Nanobody recognition of a probable molybdenum cofactor guanylyltransferase

A surface that mixes aliphatic side chains with acidic loops poses two chemical problems at once: a binder must cover the nonpolar groups, yet leave carboxylates and backbone polar groups either solvated or paired. The site considered here, on a probable molybdenum cofactor guanylyltransferase from Halalkaliarchaeum, is such a surface. All structures and binding effects described are computed, and none has been measured.

Target sequence: MERSCGGEPPGDVVVESILLAGGFSRRFGDREKLTAAVAGEPMVRRVARTVEPLSRRLVVSCRRAQREELAAALGATDGAKRDVPVSFAFDDRPDGGPLAGLASSVDEIGDDADATFVLGGDFPLVRTATVETLLTALGGEFGDREPVDAAVPSVDGRLQPLCAACRTDALRAAVTAVETPHNRAMLSVFDPLSVRTIPADQLPGGDSSFRNVNTPADLQEITGRIESETPDTPAGAKQ

Starting nanobody sequence: QVQLQESGGGLVQAGGSLRLSCAASGNTYGSIIRGWYRQAPGKEREFVAAIGYVGVTVYADSVKGRFTISRDNAKNTVYLQMNSLKPEDTAVYYCASWLRKYWGQGTQVTVSS

Structure prediction before any mutation:
């Protein structure tokens, strides 16, 4: 397939998403935390559904050893029918971190994608409306009306780089310029970019949307939050 | 290639209302965010409102509370309900895709005193 992704003509403004899934789950009891159930479904599946309504396709950044388990959890095994296609990009370097995972996956994003959304696979409380708000902010609809290269939430003044809307060409250039991505913090990818920071309390779901899962206790706490649900979600429904 | 077609403009007295429509045709795959911009004679084009696929809306301060943006995803159409119109709302109103990649031809709104 040498012409275009999936053979479909390019659409309007095109978004593709990267799901950063390559962690070792070291605080999760030697199990893959991303396939652990959150409110009755694999966590990675819930996170993928957050970006899928806004994405042409999803690139999952992971280690090769994770592929089969993640593919099963995502319903992305060989022959599976998906409305939003999934592809995998691999980074097997030990202790590479999320920037190394991003670097291994950014070339899988289509050349015609106008924007890329980057989301960590262990952020099950992020809402689709938050993803859309960050994508909208890329175009300057917040503030001064000038486009920026990236829109990134902050919690108590701390940027949340694992939940970011980016212009695809700017992100690819910034990532390509990093000489040793396995030695660099994820935040450093934003140094050459124009960044719009959005306080999380101005985003759907507020600060708690950016609580991630590192331990089984985190998983229990977050599952309890999901089952208690916000006013916009029917009781017992999963989001 | 996406084509955007505005309709619903016209002449209205101050305090009146108009509803603009923007129909999208062509390959609208990935049509996530749509916006309205306007340009008065001799002025720069300015942002009015935008709406995302899941219903996130943004408004310019000058139109908050008076204008409402909505969309019908099945028809690939975005609407701008403009109430309590003022003479300073007089402009050509443009529908645009997100990131200003595609523009419609514009529709004239004229608000008389």
């Amino acid at each position: 397939m040498e012409r275009s992704c999936g053979g479909e003509p390019p659409g309007d403004v095109v978004v593709e998403s990267i799901l950063l899934a390559g962690g070792f789950s070291r605080r999760f009891g030697d199990r893959e935390k991303l396939t652990a159930a959150v409110a009755g479904e694999p966590m990675v599946r819930r996170v993928a559904r957050t970006v899928e309504p806004l994405s042409r396709r999803l690139v999952v950044s992971c280690r090769r050893a994770q592929r089969e388990e993640l593919a099963a959890a995502l319903g992305a095994t060989d022959g599976a029918k998906r409305d939003v296609p999934v592809s995998f990009a691999f980074d097997d370097r030990p202790d590479g971190g999320p920037l190394a995972g991003l670097a291994s996956s950014v070339d899988e994003i289509g050349d015609d994608a106008d924007a890329t959304f980057v989301l960590g696979g262990d952020f099950p409380l992020v809402r689709t409306a938050t993803v859309e708000t960050l994508l909208t902010a890329l175009g300057g609809e917040f503030g001064d009306r000038e486009p920026v290269d990236a829109a990134v939430p902050s919690v108590d003044g701390r940027l949340q780089p694992l939940c970011a809307a980016c212009r695809t060409d700017a992100l690819r250039a910034a990532v390509t310029a990093v000489e040793t991505p396995h030695n660099r913090a994820m935040l450093s990818v934003f140094d050459p970019l124009s960044v719009r920071t959005i306080p999380a309390d101005q985003l759907p779901g507020g600060d708690s949307s950016f609580r991630n899962v590192n331990t089984p206790a985190d998983l229990q706490e977050i599952t309890g939050r999901i089952e208690s649900e916000t006013p916009d979600t029917p009781a017992g429904a999963k989001q | 290639q996406v084509q955007l077609q505005e309709s619903g403009g016209g002449l209205v007295q101050a305090g009146g209302s108009l509803r603009l429509s923007c129909a999208a045709s062509g390959n609208t795959y990935g049509s996530i965010i749509r916006g309205w911009y306007r340009q008065a004679p001799g002025k720069e084009r300015e942002f009015v409102a935008a709406i995302g696929y899941v219903g996130v809306t943004v408004y310019a301060d000058s139109v908050k509370g008076r204008f409402t943006i909505s969309r019908d995803n099945a028809k690939n159409t975005v609407y701008l309900q403009m109430n309590s119109l003022k003479p300073e709302d007089t402009a050509v109103y443009y529908c645009a895709s997100w990131l200003r990649k595609y523009w419609g031809q514009g529709t004239q709104v004229t608000v008389s005193s």

Numbering is sequential along each chain and follows no antibody scheme. Every mutation is in the binder, whose recognition loops are CDR1, CDR2 and CDR3. Each variant is built from, and compared with, the best design so far.

1. Tyrosine 102 to arginine replaces a CDR3 ring that rests against target Asp12. Predicted affinity falls sharply. No reliable binding geometry emerges, which suggests that a nearby carboxylate is not reason enough to exchange a ring for a positive charge.

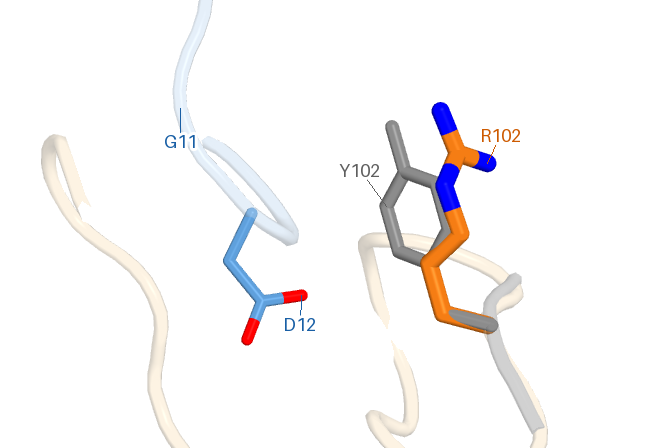
Tyrosine 102 (gray) to arginine (orange), overlaid on the earlier pose, with target Gly11 and Asp12 in blue. Here and below, any dashes link polar atoms that lie close in one sampled model; some don't hold up in repeat predictions, and the text doesn't count them.

2. Lysine 101 to arginine alters a CDR3 residue that hydrogen bonds to the target's Asp12 backbone, touches Val13 and forms a salt bridge with Asp114. The mutation is predicted to be strongly deleterious, and the binder cannot be placed with confidence. Since charge is conserved, the broader guanidinium group may be the difficulty.

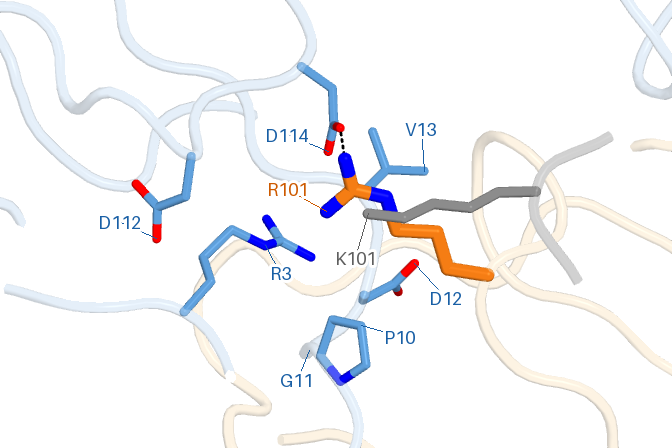
Lysine 101 to arginine, with target Asp12, Val13 and Asp114.

3. This variant combines tyrosine 29 to isoleucine and arginine 34 to lysine in CDR1 with glycine 55 to leucine in CDR2. On the target, the tyrosine bonds to the Asp12 and Arg56 backbones, the arginine pairs with Asp12, and the glycine grazes Glu132. The result is a large predicted loss. Without a dependable structure, the three effects cannot be separated.

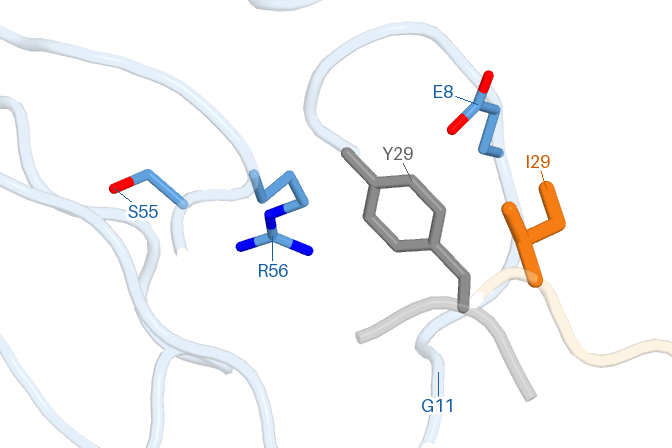
Tyrosine 29 to isoleucine, overlaid on the earlier pose near target Ser55 and Arg56.

4. Glycine 52 to histidine adds a side chain where CDR2 only brushes target Glu132. The variant is expected to be a much weaker binder. Its contacts are uncertain, but the position may lack room or need glycine's backbone freedom.

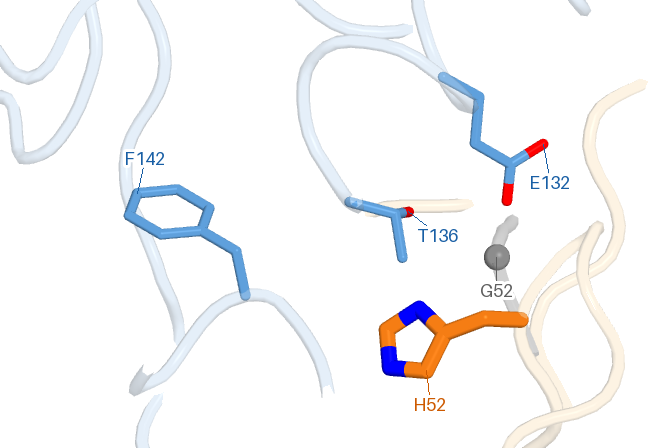
Glycine 52 to histidine, with target Glu132, Thr136 and Phe142.

5. Tyrosine 53 to glutamate changes a CDR2 residue whose backbone hydrogen bonds to target Glu132. By the score, the variant is far inferior. No credible complex is obtained, and repulsion between the two carboxylates is a plausible cause.

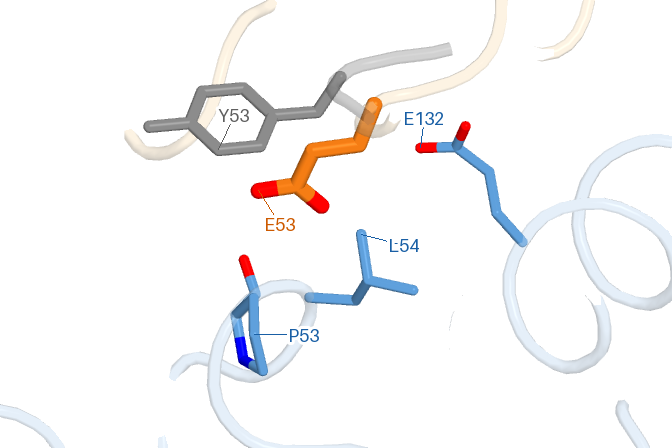
Tyrosine 53 to glutamate, overlaid on the earlier pose beside target Pro53, Leu54 and Glu132.

6. Isoleucine 33 to valine in CDR1 accompanies valine 56 to proline in CDR2. Ile33 touches target Leu135 and Thr136, while Val56 meets target Ala129 and Thr133 and bonds through its backbone to Glu132. Predicted affinity drops steeply, with no settled binding mode. Proline lacks an amide hydrogen and probably forfeits that bond, although neither mutation is isolated.

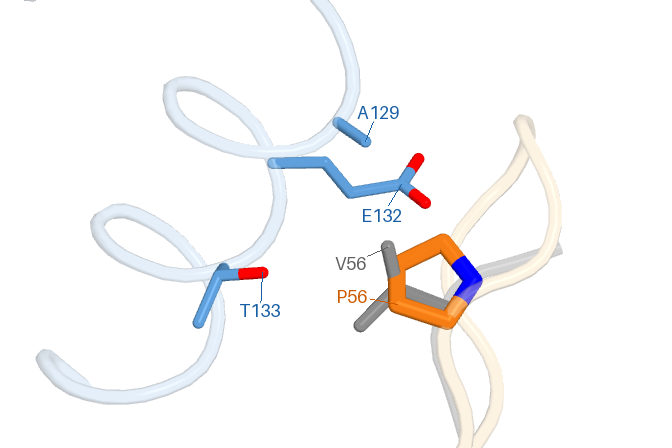
Valine 56 to proline, overlaid on the earlier pose beside target Ala129, Glu132 and Thr133.

7. Leucine 99 to tryptophan, still on the starting design, enlarges a CDR3 residue touching target Val13 and Arg167. The mutation is predicted to be beneficial and is carried forward. Trp99 keeps both contacts, adds target Asp114, Ala115, Leu138 and Gly139, and hydrogen bonds to the Leu135 backbone. The indole probably fills a largely nonpolar recess more completely than leucine. The binder also shifts, pairing its Arg34 with target Glu132 and its Tyr37 with the target's Phe142 backbone, while its Tyr29 loses the backbone bond to target Asp12.

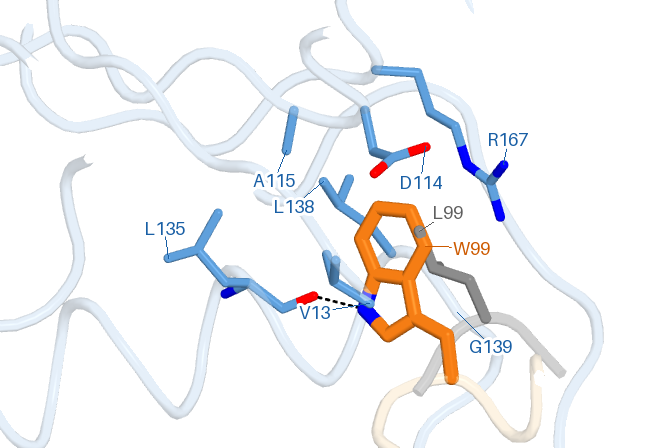
Leucine 99 to tryptophan, with target Val13, Ala115, Leu135, Leu138 and Arg167.

8. Tryptophan 98 to phenylalanine and arginine 100 to glycine change both neighbours of Trp99. Trp98 lies against target Val13, Val15 and Leu135 and hydrogen bonds to Asp12 and Thr136; Arg100 bonds to the target backbone at Gly139 and Glu141. A large predicted loss follows, and the arrangement is unresolved. Glycine may sacrifice those backbone bonds and loosen CDR3, but either mutation could contribute.

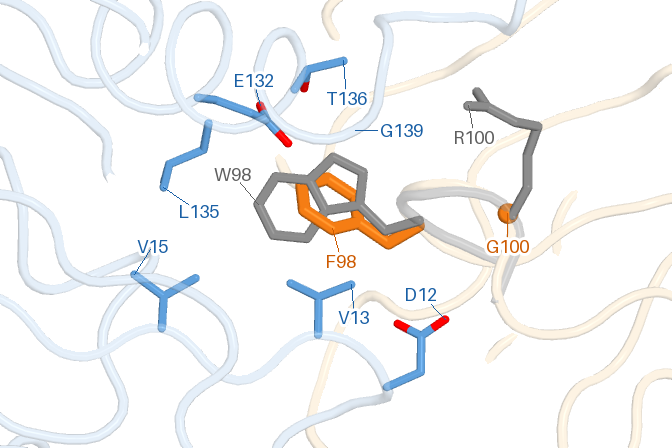
Tryptophan 98 to phenylalanine and arginine 100 to glycine, overlaid on the earlier pose near target Val13, Leu135 and Gly139.

9. Glycine 52 to asparagine is paired with valine 54 to aspartate in CDR2. The glycine skims target Glu132, to which the valine's backbone bonds while its side chain meets target Thr128 and Ala129. The pair is predicted to be strongly deleterious. In a shifted complex, Asn52 gains nothing and Asp54 scarcely reaches target Ala129. Lost packing and an acid near target Glu132 may both be costly.

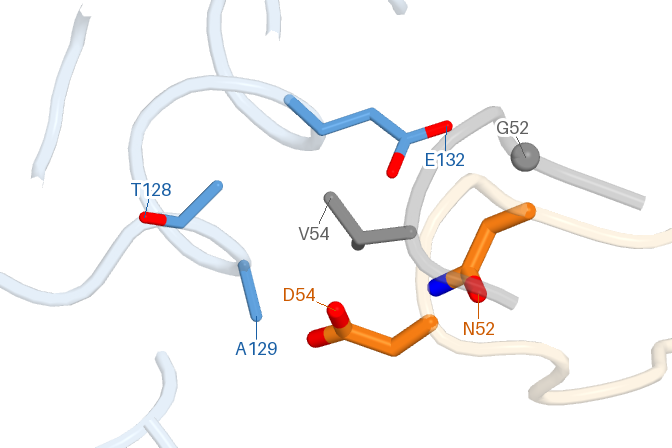
Valine 54 to aspartate and glycine 52 to asparagine, with target Thr128, Ala129 and Glu132.

10. Tyrosine 29 to phenylalanine joins tryptophan 98 to phenylalanine. Tyr29 now touches target Glu8, and Trp98 covers target Val13, Val15 and Leu135. Predicted affinity rises, making this the best design so far. Phe29 lies against target Arg56, Phe98 meets target Val13, Leu135 and Thr136, and binder Ile32 gains target Leu54, although the Arg34 salt bridge is lost. Plain nonpolar rings may suit both sites, but neither earns separate credit. In hindsight, removing Arg100 is the likelier cause of the loss in variant 8.

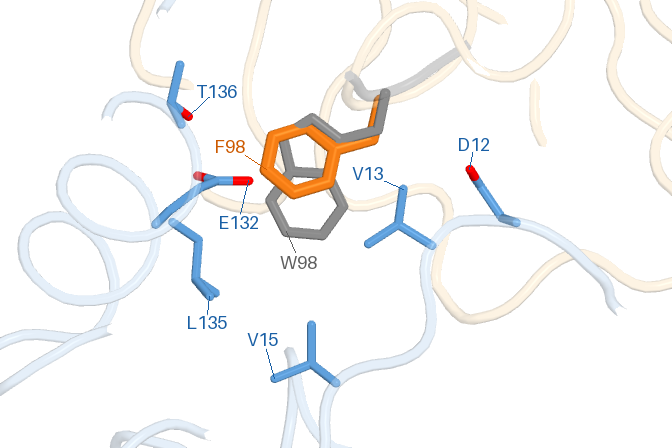
Tryptophan 98 to phenylalanine, with target Val13, Leu135 and Thr136.

11. Phenylalanine 29 to threonine, glycine 52 to asparagine and lysine 101 to phenylalanine come together. The old residues respectively contact target Arg56, graze Glu132, and bond to the Gly11 and Asp12 backbones. The variant is far inferior by the score and has no trustworthy pose. Lost ring packing, crowding and removal of the lysine amine are all possible causes.

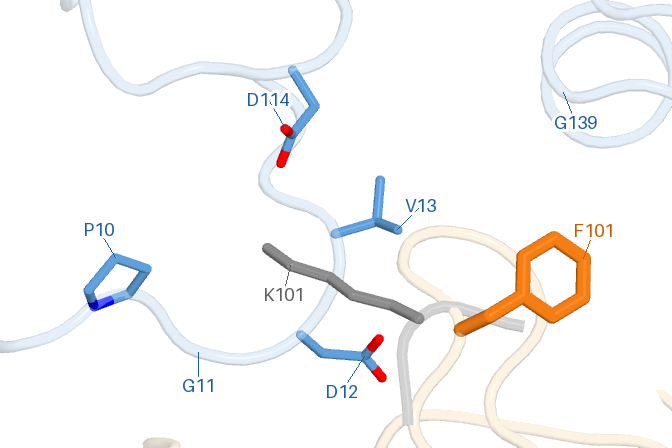
Lysine 101 to phenylalanine, overlaid on the earlier pose near target Gly11, Asp12 and Asp114.

12. CDR3 receives phenylalanine 98 to alanine, tryptophan 99 to phenylalanine and arginine 100 to glycine. The two rings cover the target around Val13, Leu135 and Leu138, and the arginine engages its loop from Gly139 to Gly143. A much weaker binder is expected. New contacts cannot be assigned, but shrinking all three side chains probably hollows out the interface.

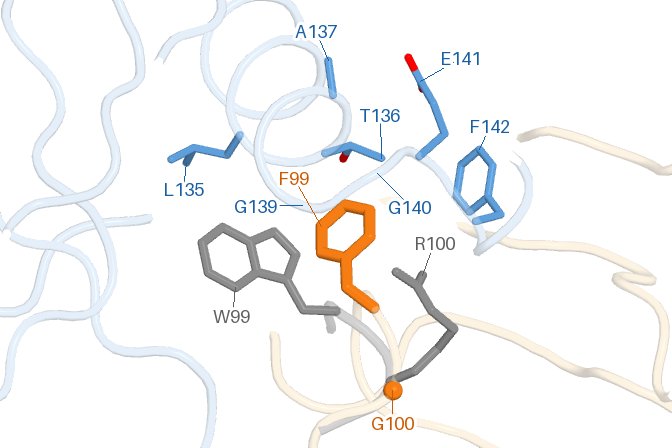
Tryptophan 99 to phenylalanine and arginine 100 to glycine, overlaid on the earlier pose near target Leu135, Gly139 and Glu141.

13. Phenylalanine 29 to leucine, glycine 52 to histidine and valine 54 to histidine are combined. On the target, the first touches Arg56, the second brushes Glu132, and the third meets Thr128 and Ala129. Predicted affinity falls greatly, leaving the geometry uncertain. His52 may suffice to explain this, given its effect alone in variant 4.

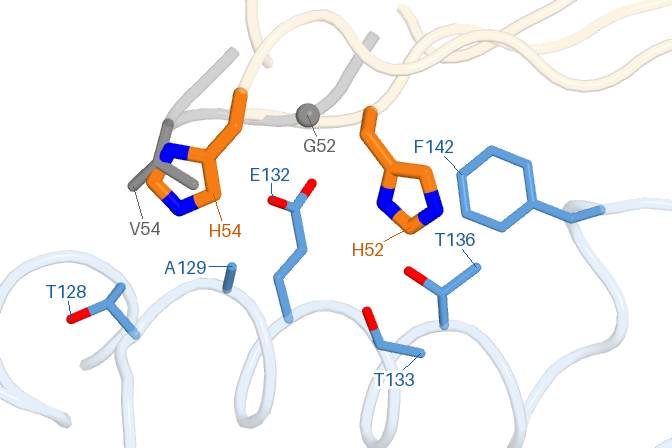
Valine 54 and glycine 52 each to histidine, with target Thr128, Ala129 and Glu132.

14. Asparagine 27 to methionine and isoleucine 33 to arginine in CDR1 accompany phenylalanine 98 to histidine. Asn27 bonds to the target's Pro9 backbone, Ile33 now touches target Glu132, and Phe98 covers target Val13, Leu135 and Thr136. The predicted loss is large, and no convincing complex forms. A polar imidazole may suit the aliphatic patch poorly, though the other mutations could also matter.

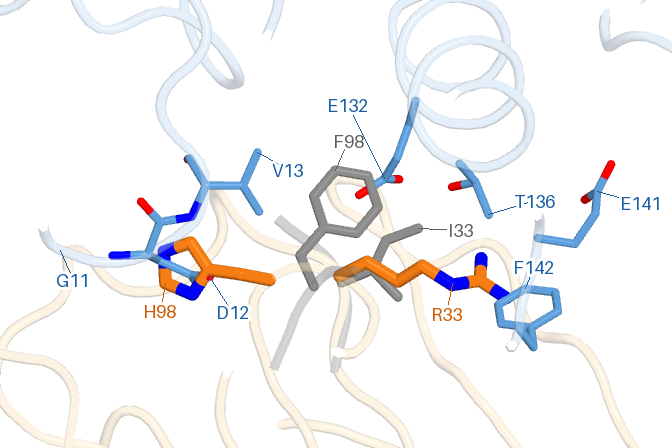
Isoleucine 33 to arginine and phenylalanine 98 to histidine, overlaid on the earlier pose near target Val13, Glu132 and Thr136.

15. Glycine 30 to arginine and isoleucine 33 to valine in CDR1 join valine 58 to isoleucine in CDR2. Gly30 has no persistent partner, while Ile33 and Val58 touch target Glu132 and Phe142, respectively. The variant is superior by the score, and all three mutations are kept. Arg30 bonds to the target's Ser55 backbone and forms a salt bridge with Asp83; Val33 and Ile58 keep their predecessors' partners. Target Asp12 regains binder Arg34 but loses binder Ser97 and Lys101. The new arginine is a plausible, though not isolated, source of the gain. Tolerance of Val33 here also points toward proline as the problem in variant 6.

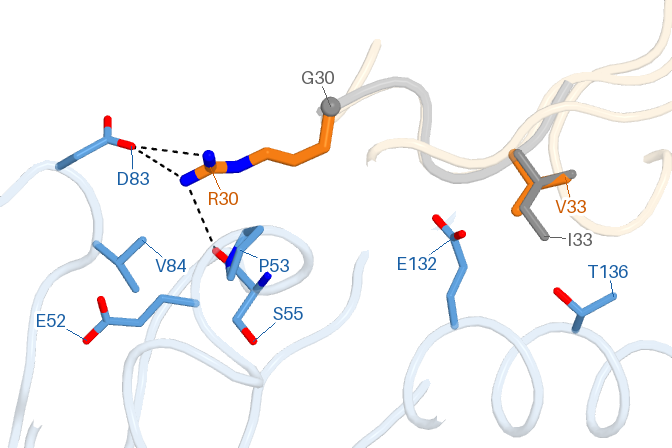
Glycine 30 to arginine and isoleucine 33 to valine, with target Ser55, Asp83 and Glu132.

16. Phenylalanine 98 to tyrosine adds a hydroxyl to the ring touching target Val13, Leu135 and Thr136. The mutation is predicted to be strongly deleterious and is not kept. Tyr98 bonds to the target's Leu135 backbone but leaves Thr136. In CDR1, Arg30 gains bonds to the target backbone, while Phe29 loses target Val14, Leu54 and Ser55. Accommodating the hydroxyl apparently costs more in packing than the new hydrogen bonds return.

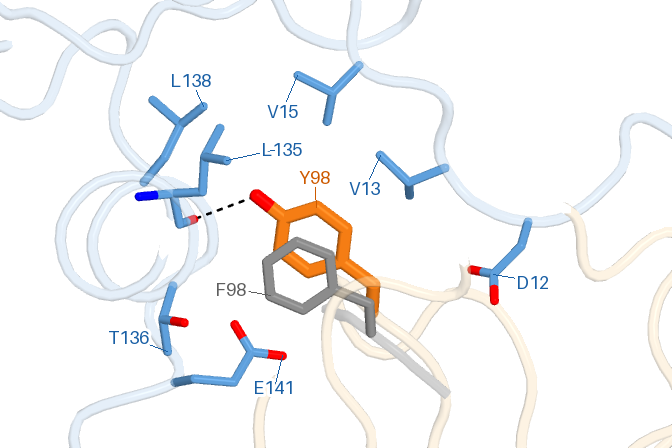
Phenylalanine 98 to tyrosine, with target Val13, Leu135 and Thr136.

The best design overall is variant 15, which is expected to be a much stronger binder than the starting nanobody. It differs by Phe29, Arg30, Val33, Ile58, Phe98 and Trp99.

Final sequence: QVQLQESGGGLVQAGGSLRLSCAASGNTFRSIVRGWYRQAPGKEREFVAAIGYVGVTIYADSVKGRFTISRDNAKNTVYLQMNSLKPEDTAVYYCASFWRKYWGQGTQVTVSS

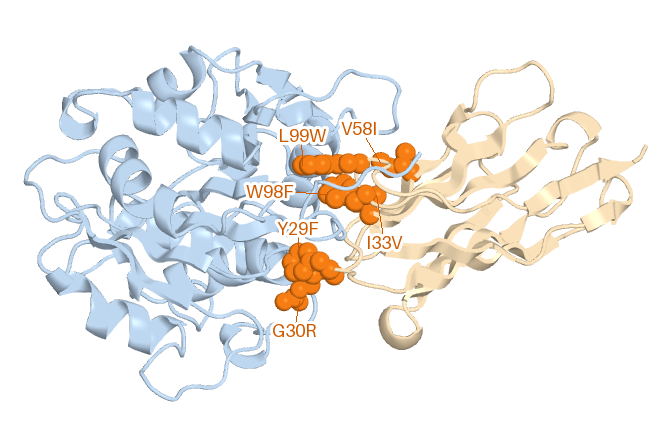
The final complex, with the target pale blue, the binder pale orange and side chains that differ from the start as orange spheres.

The predictions favor an aromatic CDR3 core over target Val13, Leu135 and Leu138. Tryptophan at binder position 99 is the only gain isolated by a single mutation. Position 98 accepts phenylalanine or tryptophan, whereas tyrosine is strongly disfavored. Further packing comes from binder Phe29 and Ile32 around target Leu54, binder Val54 against target Thr128, and binder Tyr37, Phe47 and Ile58 around target Phe142.

Around this core, the favored design places basic side chains: Arg30 at target Asp83, Arg34 at target Asp12, Lys101 at target Asp114, and Arg100 along the target backbone at Gly139 and Glu141. Their placement seems to matter more than total charge, since arginine at 101 or 102 gives a large predicted loss. The predictions also favor keeping binder Gly52 and avoiding glutamate at 53. On the less direct evidence of combined mutations, they argue against aspartate at 54, proline at 56 and glycine at 100.